Researcher: This site, on a toxin from Coriobacteriia, mixes greasy side chains with charged ones, so a binder must cover the former without stranding the latter away from water. Ours is an 82-residue minibinder.

The target sequence is: MNRVFVHPRVAERHPDLSEADVLEARAGCERWAPRLASNDGVAVGFDARRRFVEMVATRSPDGDWLIYHAMTPPSKKVLAEVRLRGR

The starting binder is: NKEELIDEVAKISGHSRRMITLLFLLIAANEQGDISKPVSDEALDRGAKKLEEFYEKMKSGEVEPKQGVIDRINDTEDKLAQ

Predicted complex (target, then binder):
């Protein structure tokens, strides 16, 4: 079973964005855009306060995910990165 | 109500309710314009009207539901990224 954790540095760097806020934004994400040459993925979502949140996570060898970066609002770079493919 | 609309769009498009909720919130965020602020109740109401219009286009055949949802998410994210 894969678990998802939020690194404590997220709230340290962004005190207005708690672990619970990040986990709520993550729960709404269906797709994560992979980052090349890494085990990282990028996504955007909305927390329970309807804030638009970007997230970066890394997959451990055990299959668990660690969200080590989150902020609101998303950067333009991350928005460009997360686009869903398909037409 | 908004939850019933999300359910109907998910049903006709074959996408999960989570995917349609994401689409709805993206549309509402775009209606609001300022992504630095939480999506307001007013923006949700305007977004719901836009989602309903989109749903009607799916029912009429103007929009192919499955791909149309994906296209709308991409287009809305592009607008928000500007």
């Amino acid at each position: 079973m894969n678990r998802v954790f939020v690194h404590p540095r997220v709230a340290e760097r962004h005190p207005d964005l708690s672990e619970a806020d990040v986990l709520e934004a993550r729960a709404g994400c269906e797709r994560w855009a992979p980052r090349l040459a890494s085990n990282d993925g990028v996504a955007v979502g909305f927390d329970a306060r309807r804030r638009f949140v970007e997230m970066v996570a890394t997959r451990s060898p055990d299959g668990d995910w660690l969200i080590y970066h989150a902020m609101t609002p998303p950067s333009k770079k991350v928005l460009a990165e997360v686009r869903l493919r398909g037409r | 109500n908004k939850e019933e609309l999300i359910d109907e769009v998910a049903k006709i498009s074959g996408h999960s309710r989570r995917m349609i909720t994401l689409l709805f919130l993206l549309i509402a965020a775009n209606e609001q314009g300022d992504i630095s602020k939480p999506v307001s109740d007013e923006a949700l109401d305007r977004g719901a009207k836009k989602l309903e219009e989109f749903y009607e286009k799916m029912k009429s055949g103007e929009v192919e539901p499955k791909q149309g949802v994906i296209d709308r998410i991409n287009d809305t994210e592009d607008k928000l990224a500007q």

Modeller: All structures and binding outcomes here come from computation, not measurement. Each step mutates the parent, meaning the best binder so far.

Researcher: How does glutamate in place of Asp78 look for binding?

Modeller: Promising: predicted binding improves, and this becomes the parent. Asp78, in the binder's fourth helix, forms a salt bridge with target Arg83, which glutamate only grazes. Binder Met19 gains target Arg31 while binder Ile73 loses target Leu84. These contacts don't explain the improvement.

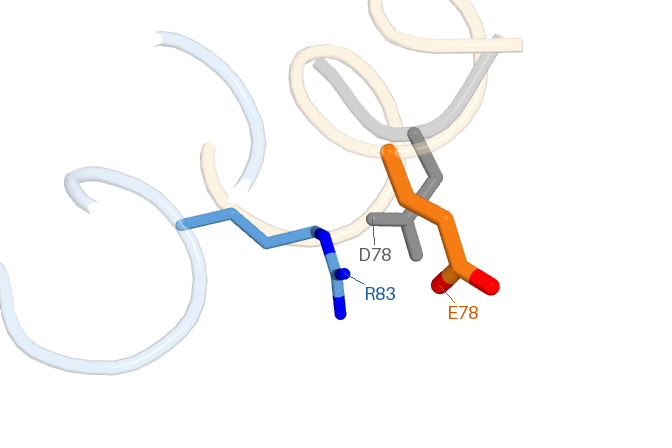
Glutamate (orange) in place of binder Asp78 (gray), with target Arg83 (blue). Dashes in these pictures mark polar contacts in a single prediction; the text counts only contacts that most of the models share.

Researcher: What happens with aspartate in place of Val39?

Modeller: Predicted binding deteriorates sharply. This loop valine rests against target Phe46 and Arg50, and its backbone hydrogen-bonds to Arg50. The variant has no reliable bound structure, perhaps because a carboxylate is costly to bury beside an aromatic ring.

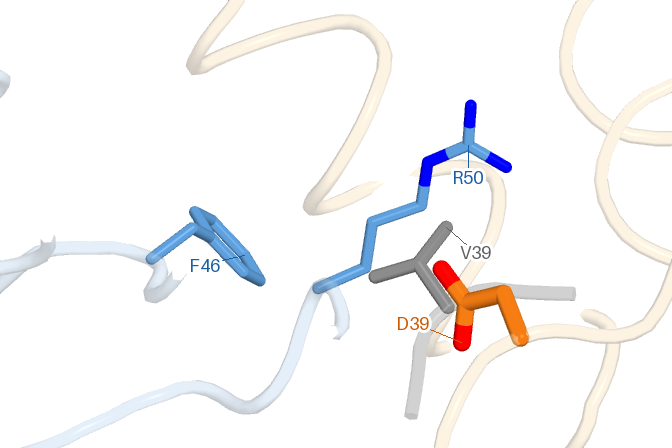
Aspartate in place of binder Val39, with target Phe46 and Arg50.

Researcher: Would arginine in place of Lys66 loosen the binder's grip?

Modeller: No, its modelled grip stays the same. Neither side chain, on the fourth helix, keeps a lasting contact with the target.

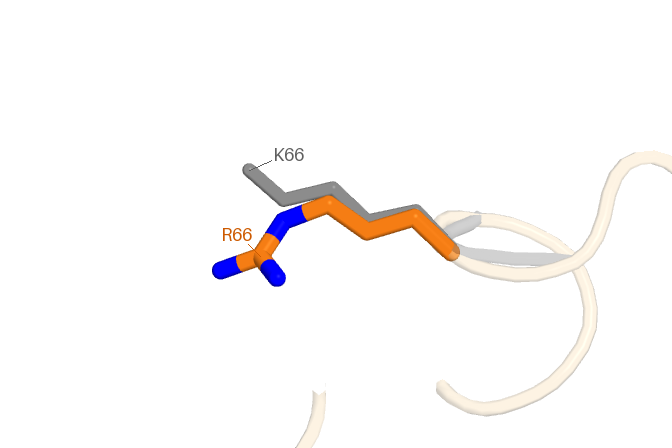
Arginine in place of binder Lys66, with no target residue close enough to draw.

Researcher: Can leucine in place of Glu77 beat the parent?

Modeller: Yes, it is predicted to, and it is carried forward. Glu77 in the fourth helix only skims target Val44, Leu79, Val82 and Arg83, whereas leucine settles against Val82. Binder Met19 and Ile73 also gain target Leu84. This largely nonpolar patch probably prefers hydrocarbon to charge.

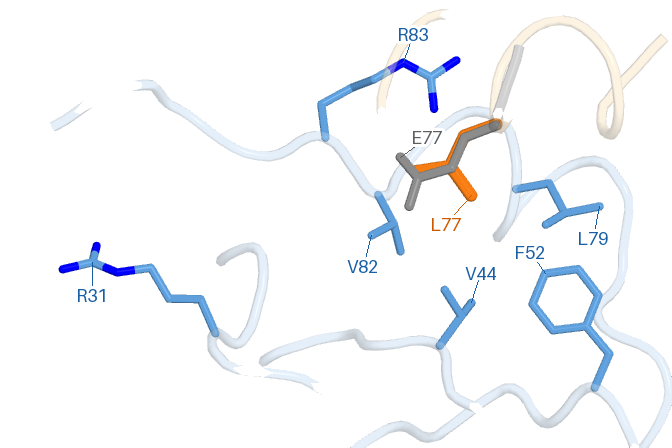
Leucine in place of binder Glu77, with target residues including Val44, Leu79 and Val82.

Researcher: How does alanine in place of Ser40 look?

Modeller: Very poor; computed binding deteriorates greatly, with no dependable placement on the target. Ser40 only brushes target Arg50, so direct contact doesn't explain it. Its hydroxyl may help shape the loop carrying binder Val39.

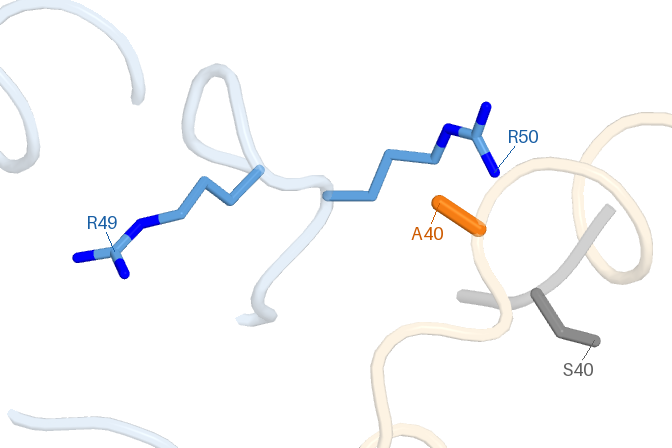
Alanine in place of binder Ser40, overlaid on the parent's pose, with target Arg49 and Arg50.

Researcher: What happens with proline in place of Ile35 and glutamate in place of Ile70?

Modeller: Binding is expected to stay level. The loop proline largely withdraws from target Phe52 and Pro73, and the fourth-helix glutamate gives up target Leu84 and Gly86. A new hydrogen bond from binder Asn74 to target Arg31 may partly compensate.

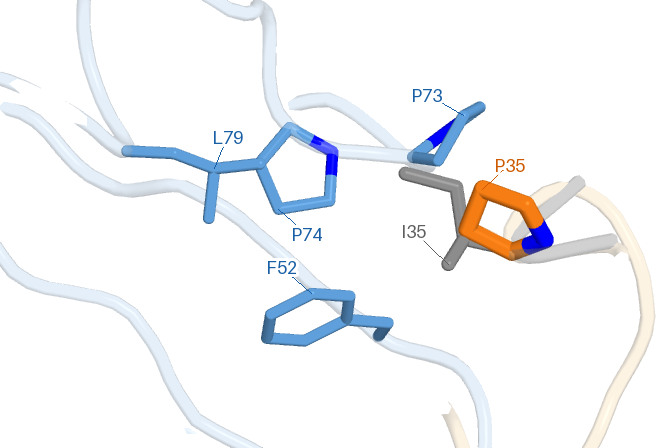
Proline in place of binder Ile35, with target Phe52, Pro73, Pro74 and Leu79.

Researcher: Would alanine in place of Ile35, with tyrosine in place of Ile70, cost any grip?

Modeller: No, the predicted grip holds. Alanine scarcely reaches target Phe52 and Pro73, while tyrosine hydrogen-bonds to target Arg31 and lies along Leu84, Arg85 and Gly86. Loss and gain may cancel.

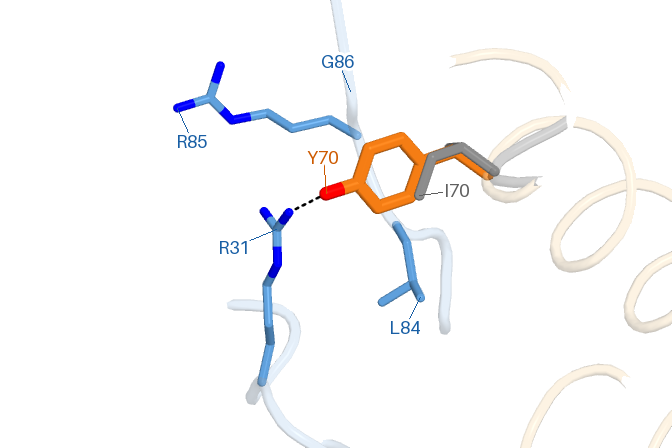
Tyrosine in place of binder Ile70, with target Arg31, Leu84, Arg85 and Gly86.

Researcher: Can a variant with glutamate in place of Val39 out-bind the parent?

Modeller: No, it is predicted to fall far short. Contact with target Phe46 disappears, along with the backbone hydrogen bonds to target Arg50. Both acids fare badly here, suggesting that nonpolar fit matters more than a charge opposite to the arginine's.

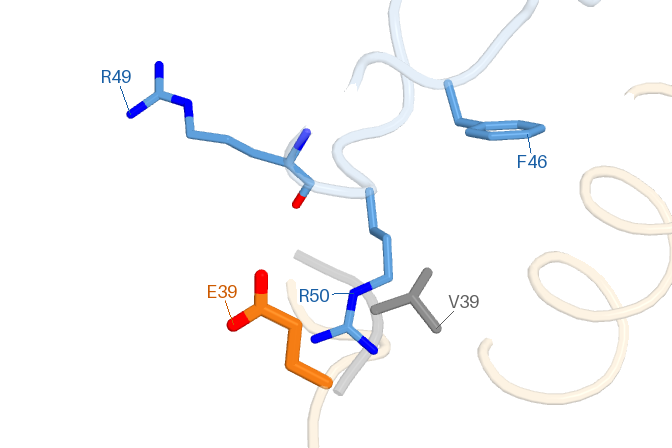
Glutamate in place of binder Val39, with target Phe46, Arg49 and Arg50.

Researcher: How does glutamate in place of Ile70 look alone?

Modeller: Unremarkable, with computed binding unchanged. Contacts with target Leu84 and Gly86 go, but binder Arg18 gains a salt bridge to target Glu30, and binder Asn74 a hydrogen bond to target Arg31, possibly offsetting the loss.

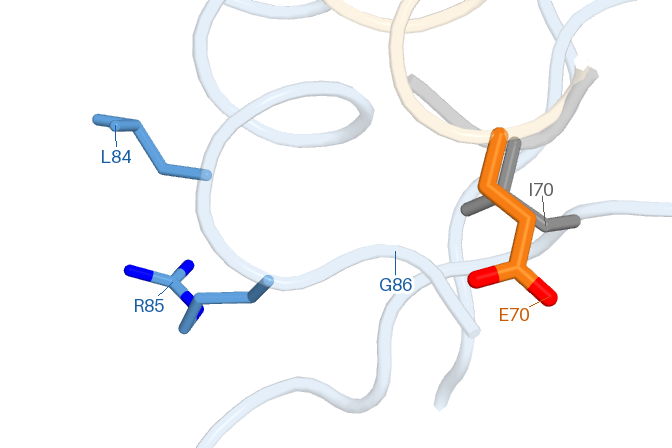
Glutamate in place of binder Ile70, with target Leu84, Arg85 and Gly86.

Researcher: What happens with glutamine in place of Pro38 and glutamate in place of Leu44?

Modeller: Predicted binding stays level. The loop glutamine keeps proline's contact with target Arg51 but not Arg50. In the third helix, glutamate trades leucine's packing against Arg50 for a salt bridge. Arginine offers both a hydrocarbon stem and a charged tip, so either partner may serve.

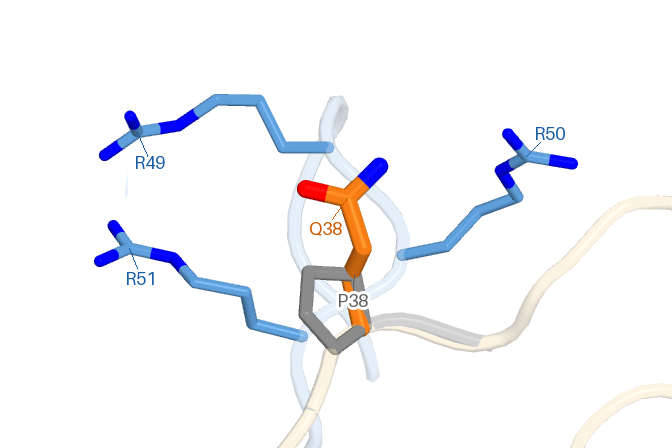
Glutamine in place of binder Pro38, with target Arg49, Arg50 and Arg51.

Researcher: Would the binder lose grip with arginine in place of Lys66 and glutamate in place of Ile70?

Modeller: No, its modelled grip is about the same. Arg66 finds no stable partner, and Glu70 abandons target Leu84 and Gly86. The salt bridge from binder Arg18 to target Glu30 appears again and may compensate.

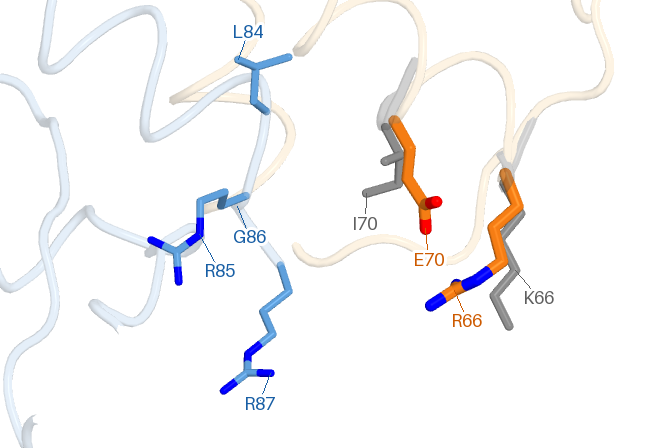
Glutamate in place of binder Ile70 and arginine in place of Lys66, with target Leu84 through Arg87.

Researcher: Can serine in place of Gln82 beat the parent?

Modeller: No, the prediction is a tie. The binder's terminal glutamine hardly meets target Lys76, while serine hydrogen-bonds to it through the backbone. A bond at a chain end, competing with water, may be worth little.

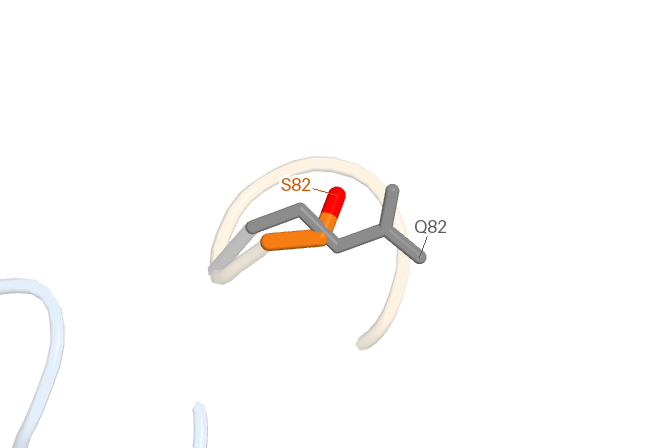
Serine in place of binder Gln82, with no target residue close enough to draw.

Researcher: How does tryptophan in place of Gln82 look?

Modeller: Poor; predicted binding deteriorates. The ring lies against target Lys76, more contact than glutamine makes, but binder Ile70 loses target Gly86. Bulk at the terminus might shift the preceding helix.

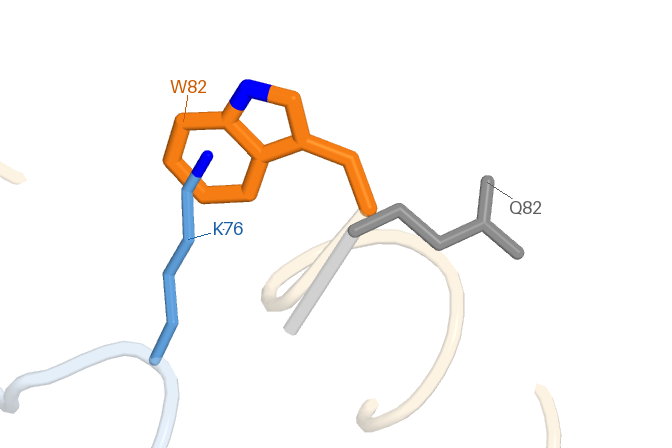
Tryptophan in place of binder Gln82, with target Lys76.

Researcher: What happens with alanine in place of Arg18 and arginine in place of Lys66?

Modeller: Binding is expected to improve, and both mutations join the parent. In the second helix, alanine gives up a hydrogen bond to the backbone of target Ala27. Arg66 now rests on target Arg87 and bonds to its backbone, despite the like charge of target Arg31 nearby. Binder Glu64 also forms a salt bridge with Arg87, and binder Ile70 leans on it. Securing the target's tail may explain the gain, but neither mutation earns sole credit: Arg66 makes no difference in earlier parents, and Ala18 is untested alone.

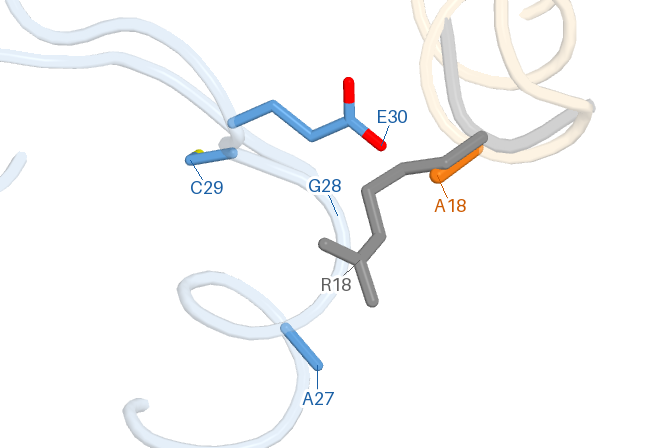
Alanine in place of binder Arg18, with target Ala27 through Glu30.

Researcher: Would phenylalanine in place of Leu26 loosen the grip?

Modeller: Yes, the modelled grip loosens. This second-helix position keeps target Phe46 and Phe52 and adds Val44, yet binder Glu64 and Arg66 lose their bonds to target Arg87. The larger ring may alter how the binder sits.

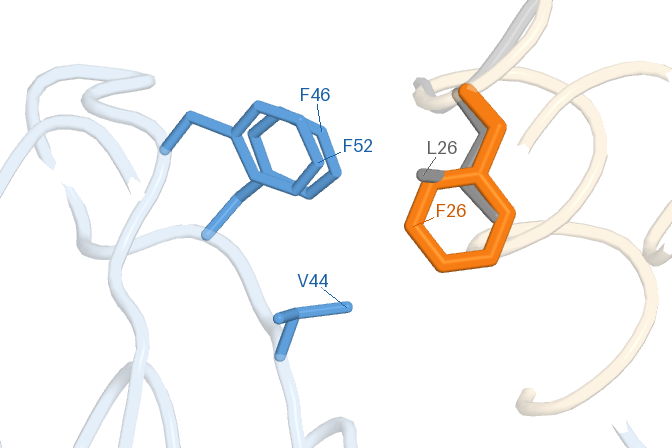
Phenylalanine in place of binder Leu26, with target Val44, Phe46 and Phe52.

Researcher: Can aspartate in place of Ser16, with alanine in place of Val39, beat the parent?

Modeller: No, predicted binding falls short. Aspartate loses the loop serine's hydrogen bond to target Glu30, which may repel it. Alanine loses target Phe46 and the backbone bonds to target Arg50, and binder Asp41's salt bridge to Arg50 goes too. Either mutation could be responsible.

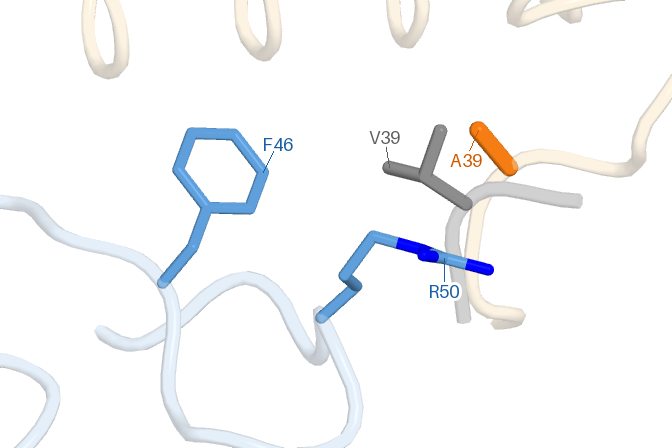
Alanine in place of binder Val39, with target Phe46 and Arg50.

Researcher: How does glutamate in place of Ile70 look on the current parent?

Modeller: Poor; computed binding deteriorates. Glutamate keeps target Leu84 but loses Arg87, as do the bonds from binder Glu64 and Arg66. A mutation tolerated earlier probably hurts now because Ile70 supports the new contacts with the target's tail.

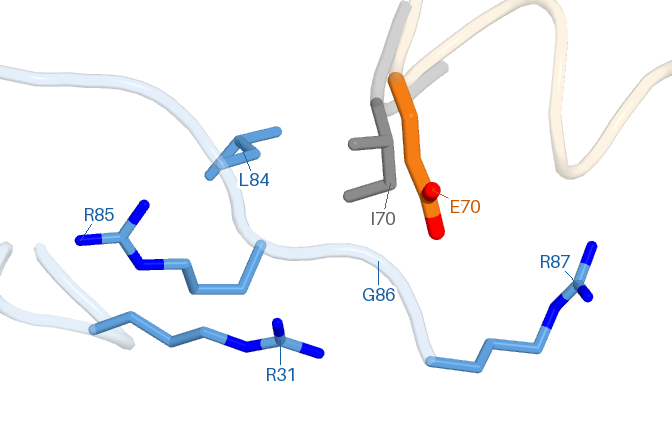
Glutamate in place of binder Ile70, with target Arg31 and Leu84 through Arg87.

Researcher: What happens with serine in place of Glu52 and valine in place of Ile70?

Modeller: Predicted binding stays level. Binder position 52, in the third helix, has no lasting target contact either way. Valine preserves the contacts with target Leu84 and Arg87, so a smaller branched hydrocarbon seems sufficient.

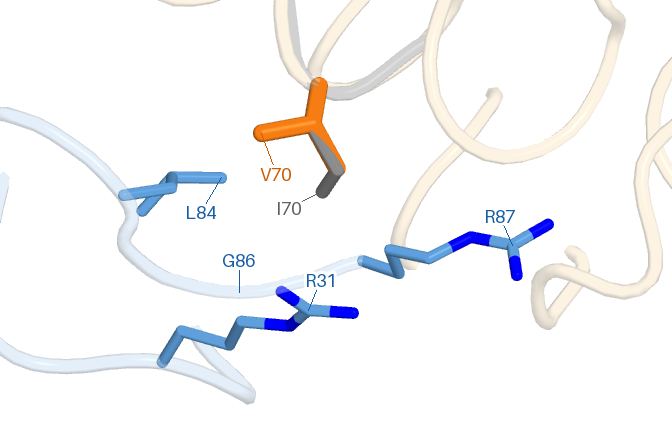
Valine in place of binder Ile70, with target Arg31, Leu84, Gly86 and Arg87.

Researcher: Would the binder lose grip with tryptophan in place of Met19?

Modeller: Yes, its grip is predicted to loosen. Methionine, in the second helix, touches target Arg31 and Leu84; tryptophan exchanges Leu84 for Glu30. Binder Ser16 loses its bond to target Glu30, and binder Glu64 its salt bridge to target Arg87. A rigid ring probably fits less well than a flexible chain.

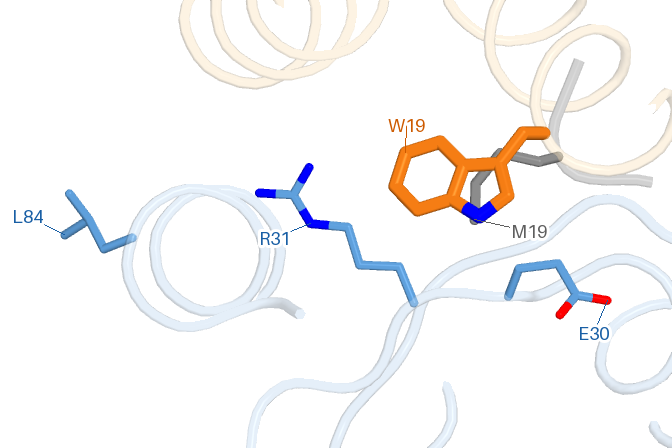
Tryptophan in place of binder Met19, with target Glu30, Arg31 and Leu84.

Researcher: Which design comes out best?

Modeller: The one carrying Ala18, Arg66, Leu77 and Glu78. It is predicted to bind far better than the start, with a confidently modelled interface.

Its sequence is: NKEELIDEVAKISGHSRAMITLLFLLIAANEQGDISKPVSDEALDRGAKKLEEFYEKMKSGEVEPRQGVIDRINDTLEKLAQ

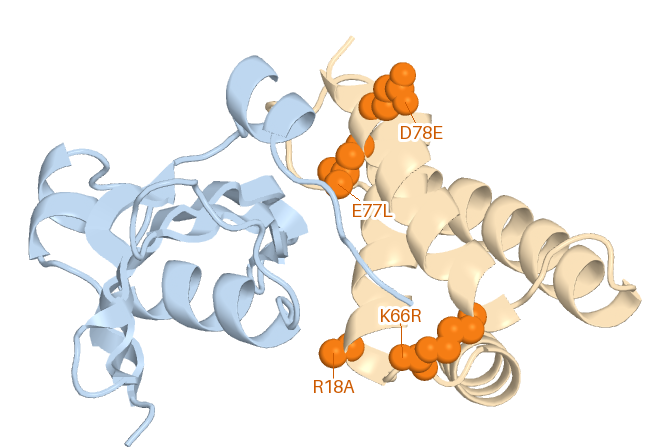
The whole complex, with the target pale blue, the binder pale orange and side chains that differ from the start as orange spheres.

Researcher: What does this target want from a binder?

Modeller: The predictions favor moderately sized nonpolar side chains over its greasy surface: binder Leu22, Leu25 and Leu26 on target Phe46, and binder Leu77 on target Val82. They favor keeping the binder's Val39 and Ser40 loop, with valine's backbone bonded to target Arg50. Around these, binder Ser16 pairs with target Glu30, and binder Asp41 with Arg50. The target's tail is best held by binder Glu64, Arg66 and isoleucine or valine at 70, an arrangement seen alongside Ala18. Glutamate is preferred to aspartate at binder position 78, for unclear reasons.

The predictions disfavor acids at binder position 39, or at 70 once the tail is engaged, and alanine at 40. They also disfavor the large aromatics tried at 19, 26 and 82, where a new local contact comes with losses elsewhere.